A tyrosine in a surface loop marked the site addressed here on glutaredoxin from Porcincola intestinalis. Around it lay more tyrosines, several acidic side chains and a short stretch carrying two cysteines. The binder was a nanobody, numbered here sequentially along its chain, as is the target. All structures and binding outcomes below were computed, and none was measured.

Target: MKQVKAFILSGCPYCKKARLAYNELCENNASYREVPVDWILEDQQPDIADQYDYYYTPTMYVDEQKVYESHPGQTYEEIRDEVEKVLKAALA

Starting nanobody: EVQLVESGGGLVQAGGSLRLSCAASGSTSDARYIGWYRQAPGKQRVVVASITNYGKIKYSNSVKGRFTISRDNAKNTVYLQMNSLKPEDTAVYYCWLLDFKSVDYWGQGTQVTVSS

That tyrosine, the target's Y55, was surrounded in the starting model by the binder's Y33, V47, S50, K58, W96 and L98. The binder's R32 hydrogen-bonded to its backbone and made a salt bridge with target E42. In CDR3, W96 and D104 hydrogen-bonded to target Y56, and S102 to target T57. Every swap below was made in the binder, and each candidate was compared with the reference, the best design up to that point.

The S102R change seemed to hurt predicted binding badly. The serine had hydrogen-bonded to target T57, including its backbone, while the arginine candidate could not be placed reliably. A long, charged side chain was probably hard to fit where a small hydroxyl had served.

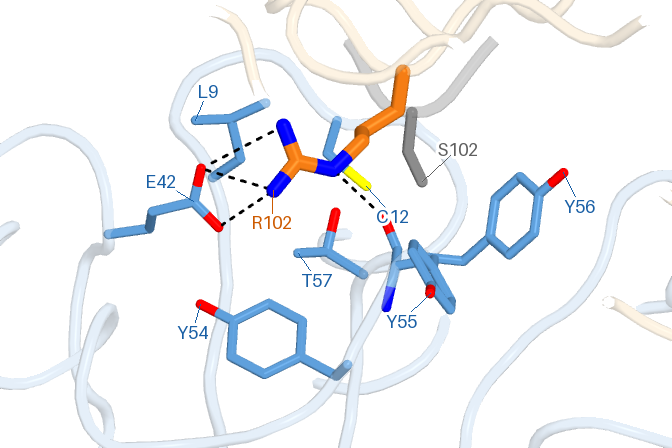
S102R near target C12, Y56 and T57, with the old side chain gray, the new one orange and target residues blue, as in all the close-ups. Each close-up shows one of several predicted models, with close polar atoms joined by dashes; the text goes by what most predictions agree on, which may be fewer bonds.

K58A/D104R, compared with the reference, produced far looser predicted binding. Binder K58 had rested against target Y55, and D104 had touched target Y56 and P72. No dependable complex emerged, so the shortened side chain and the reversed charge could not be judged separately.

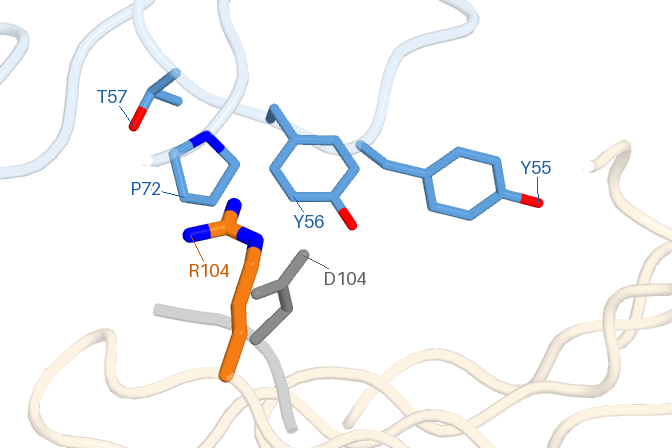
D104R near target Y56 and P72, with the variant overlaid on the reference pose.

With S102G/D104N, binding was predicted to be much poorer, and its geometry was uncertain. Glycine removed the hydroxyl beside target T57, while asparagine removed the charge beside target Y56. Weakening both polar attachments of CDR3 at once may have been too much.

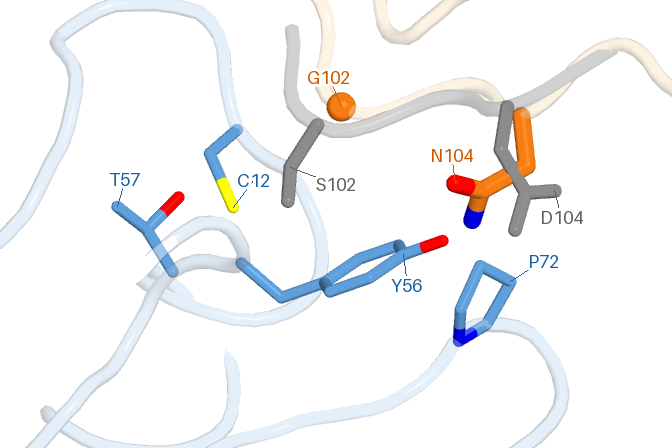
S102G/D104N near target Y56 and T57, with the variant overlaid on the reference pose.

With L98Y introduced, modelled affinity fell. Like the leucine, the new CDR3 tyrosine lay against target Y55 and Y56. Some contacts appeared elsewhere, but binder S102 lost its bond to the target's T57 backbone and K101 left target G11. The larger ring may have nudged the loop out of place.

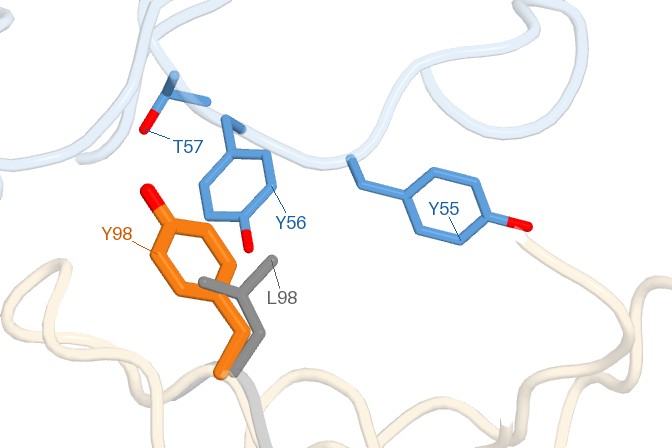
L98Y beside target Y55, Y56 and T57.

The takeaway for L98I/S102G was that predicted binding held steady, so the reference was retained. Isoleucine kept target Y56 but lost Y55, and glycine gave up the bonds to target T57, only grazing L9. Binder R32 drew closer to target E42 and K56 bonded to the backbone of target D50, perhaps in compensation. The serine was thus dispensable in this setting, which cast suspicion on D104N in the earlier pair.

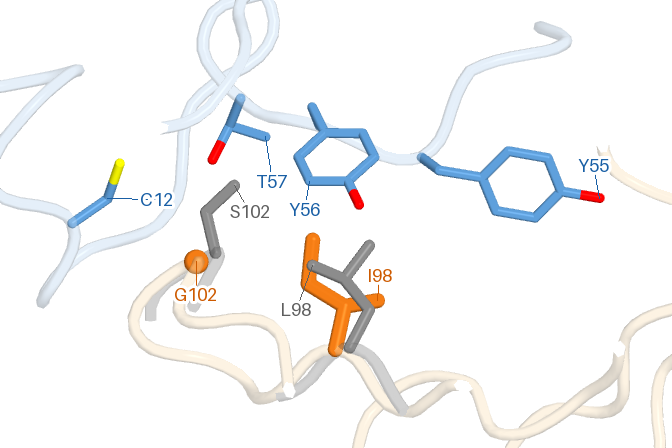
L98I/S102G near target Y55, Y56 and T57.

The W96L/D104G change seemed to do severe harm in the model, leaving no trustworthy arrangement of the two proteins. Both original side chains had hydrogen-bonded to target Y56, and the tryptophan had also pressed against Y55. Neither leucine nor glycine could supply such a side-chain bond, a plausible reason for the loss.

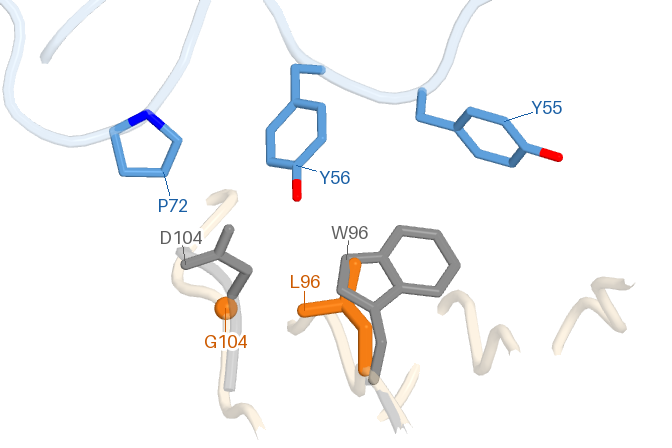
W96L/D104G near target Y55, Y56 and P72, with the variant overlaid on the reference pose.

Y33Q/S50Y gave much looser computed binding than the reference, and no clear placement. Binder Y33 in CDR1 and S50 in CDR2 had both enclosed target Y55, the serine through a hydrogen bond as well as close contact. The pair removed a ring from one wall of that pocket and added a ring to another, possibly crowding out the target's tyrosine.

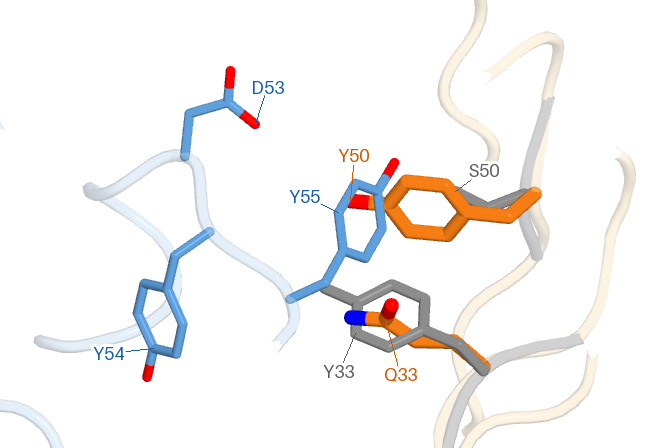
Y33Q/S50Y around target Y55, with the variant overlaid on the reference pose.

Once W96F/F100Y was made, binding was expected to be far poorer. Phenylalanine kept binder position 96 aromatic but lacked the indole NH that could bond to target Y56. Binder F100 had only brushed target L9. The new complex was too uncertain to show which swap mattered.

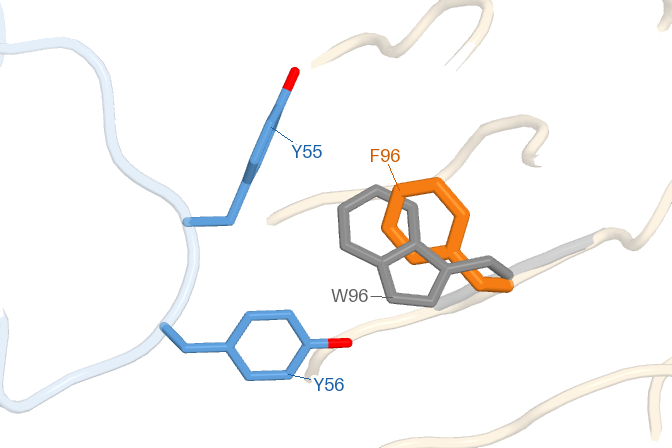
W96F near target Y55 and Y56, with the variant overlaid on the reference pose.

With Y54R introduced, predicted affinity rose, and this candidate became the reference. The binder's CDR2 tyrosine had hydrogen-bonded to target D50, on a helix, and arginine turned that contact into a salt bridge. A positive charge likely suited a patch that also carried target D47. Meanwhile binder S102 traded its backbone bond with target T57 for contact with Y14, and K101 eased away from target G11.

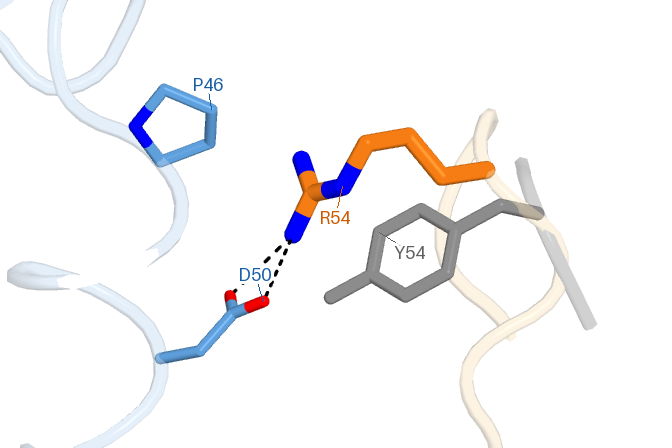
Y54R beside target P46 and D50.

For S102Y, the takeaway was a sharp deterioration in modelled binding. The serine had touched target Y14 and bonded to T57, whereas tyrosine lay along target L9, G11, C12 and P13. Binder K58 lost its salt bridge with target D53, and D104 left P72. As with arginine, bulk here appeared to disturb the fit, despite the new surface it touched.

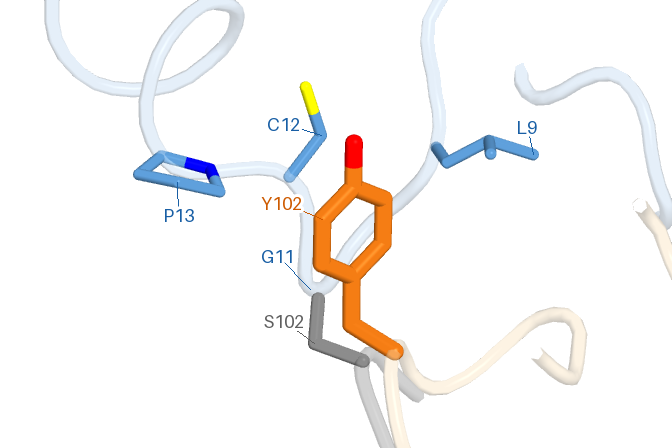
S102Y beside target L9, G11, C12 and P13, with the earlier binder overlaid on the new pose.

The N53I change seemed to hurt predicted binding. Neither side chain at this CDR2 position made lasting contact with the target, and nearby binder K56 even gained a contact with target D50. The contacts did not explain the decline.

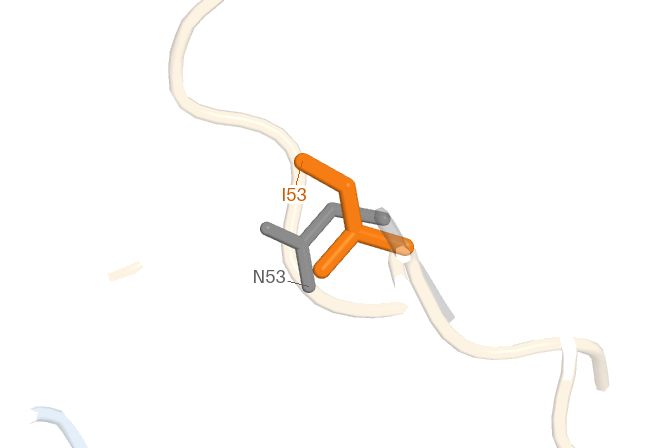
N53I, with no target residue close enough to be drawn.

D104P, set against the reference, produced looser modelled binding. Proline still touched target Y56 and P72 but could not make the aspartate's hydrogen bond to Y56. Binder S102 also shifted, leaving target Y14 and bonding to T57 through the backbone instead. The missing bond to Y56 or the stiffer loop could have been responsible.

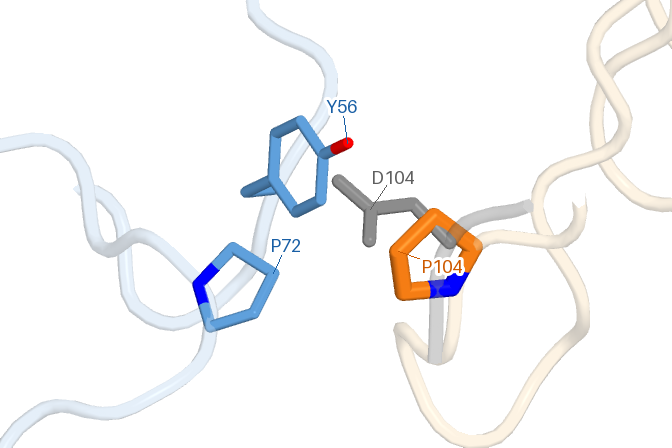
D104P beside target Y56 and P72.

With F100I in place, binding was predicted to be poorer. In the current reference the phenylalanine rested on target L9, but isoleucine only skimmed L9 and S10. Binder S102 also lost target Y14. The broad ring probably reached the leucine better than a shorter, branched side chain could.

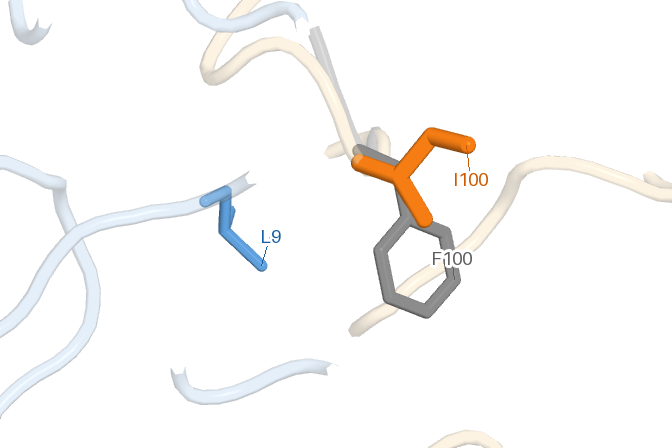
F100I beside target L9.

With Y33H/N53I introduced, computed affinity fell. Histidine kept the tyrosine's contact with target Y55, and binder position 53 again stayed clear of the target. Since N53I had been unfavorable alone, this result gave no clear verdict on the histidine.

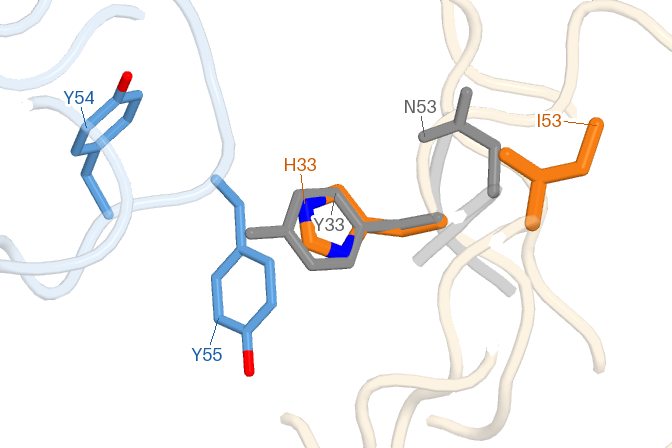
Y33H/N53I, shown with target Y54 and Y55.

The takeaway for K58S/F100Y was that predicted binding deteriorated greatly. Serine lost the lysine's salt bridge with target D53 and hardly reached Y55, while the new tyrosine still rested on target L9. The lost lysine contacts offered the more visible explanation, though F100Y had also appeared in an earlier poor candidate and could not be cleared.

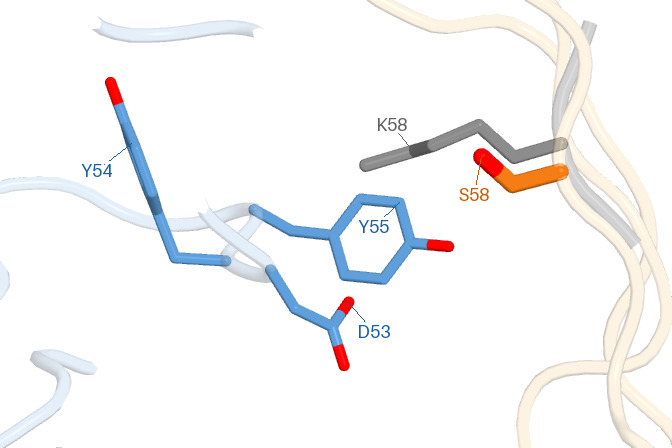
K58S near target D53, Y54 and Y55.

The T52S change seemed to help in the model, and it joined Y54R in the reference. Neither threonine nor serine held a contact with the target. Nearby, however, binder R54 settled against target P46 and K56 against D50, while D104 left target P72. Removing a methyl group may have let CDR2 sit better, although similar contacts had also appeared in poorer candidates.

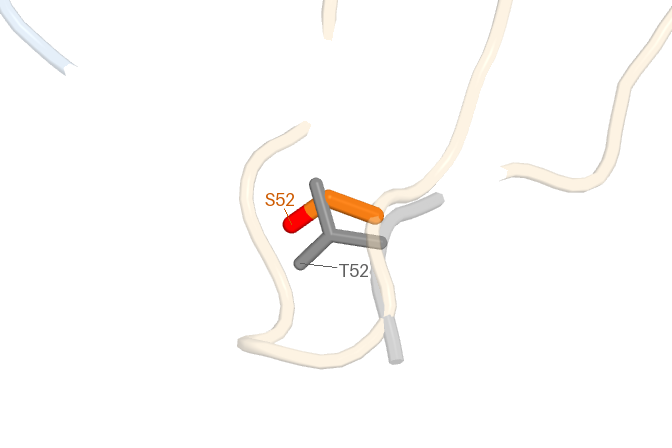
T52S, with no target residue close enough to be drawn.

R54Y, compared with this reference, produced far looser predicted binding. The restored tyrosine touched and hydrogen-bonded to target D50 but lacked the arginine's salt bridge and its contact with P46. Binder K56 took up a salt bridge with D50, yet F100 lost target L9 and S102 lost Y14. Reversing the earlier swap thus supported the value of arginine here.

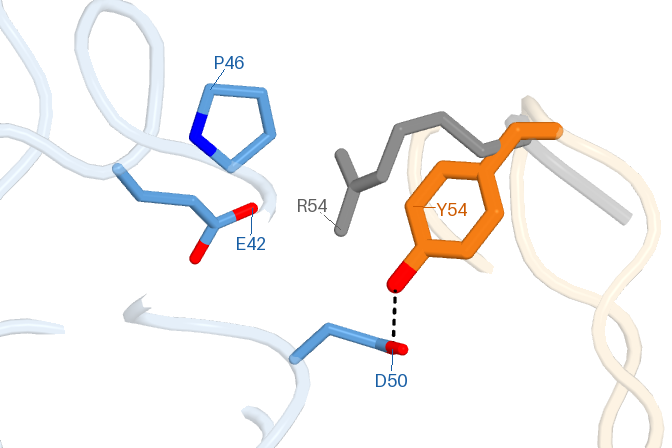
R54Y near target E42, P46 and D50.

When K101R/D104E was made, binding was expected to be comparable, and the swaps were not carried forward. Arginine, like lysine, only brushed target G11, C12 and P13. Glutamate preserved the hydrogen bond to target Y56 and reached P72, while binder Y37 replaced W96 as another bonding partner of Y56. In this pairing, a longer acid appeared able to do the aspartate's job.

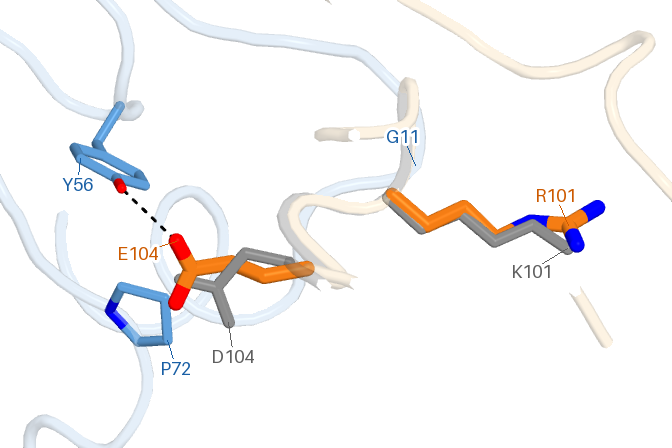
K101R/D104E near target G11, Y56 and P72.

With Y33H/D99N introduced, predicted affinity rose, and the candidate became the reference. Histidine again lay against target Y55, binder position 99 made no persistent target contact before or after, and K58 lost a bond to the backbone of target Y54. These contacts did not account for the gain. Removing a negative charge might have helped near an acidic site, but neither swap was tested alone.

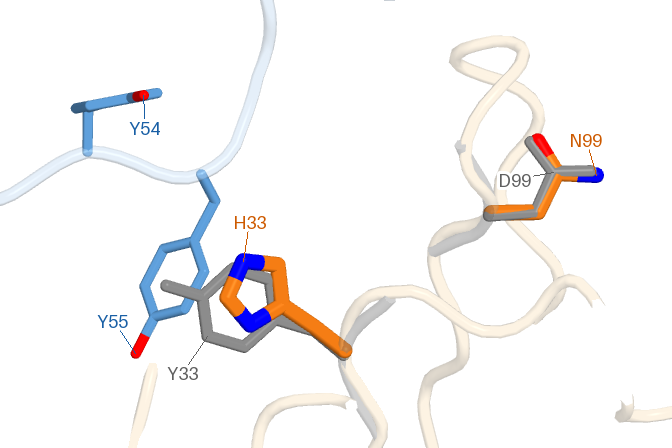
Y33H/D99N, shown with target Y54 and Y55.

That candidate was the best overall. It carried Y33H/T52S/Y54R/D99N, was predicted to bind far better than the starting nanobody, and had a confidently modelled interface.

Final nanobody: EVQLVESGGGLVQAGGSLRLSCAASGSTSDARHIGWYRQAPGKQRVVVASISNRGKIKYSNSVKGRFTISRDNAKNTVYLQMNSLKPEDTAVYYCWLLNFKSVDYWGQGTQVTVSS

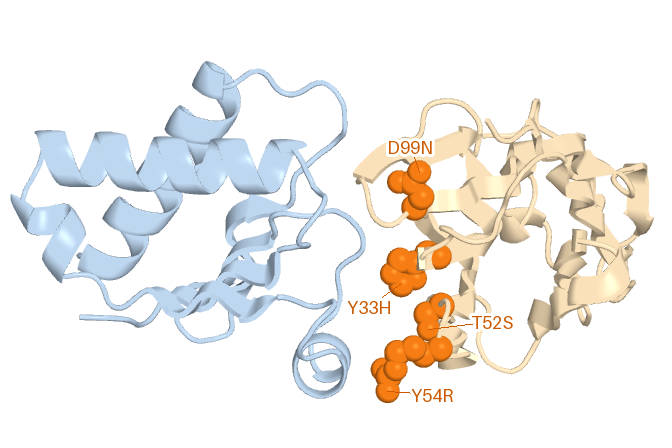
The whole final complex, with the target pale blue, the binder pale orange and the side chains that differ from the start as orange spheres.

Against this target, the predictions favored a close enclosure of Y55 and Y56. On the binder, that meant a ring at 33, a small hydroxyl at 50, tryptophan at 96, an aliphatic side chain at 98 and an acid at 104 able to bond to target Y56. Several of these preferences rested on paired swaps, and binder R32 and V47 contributed contacts but were never varied.

The predictions also favored positive charge facing the target's acids. The clearest case was arginine at binder position 54, which finally bridged to target D47 and D50, accompanied by K58 at target D53 and R32 at E42. Phenylalanine at binder position 100 suited target L9, and serine at 52 and asparagine at 53 were preferred despite lying off the contact surface. The changes to avoid, by these models, were bulk at binder position 102, a ring at 98, isoleucine at 53 or 100, and combinations that shortened K58, replaced W96 or removed the acid at 104.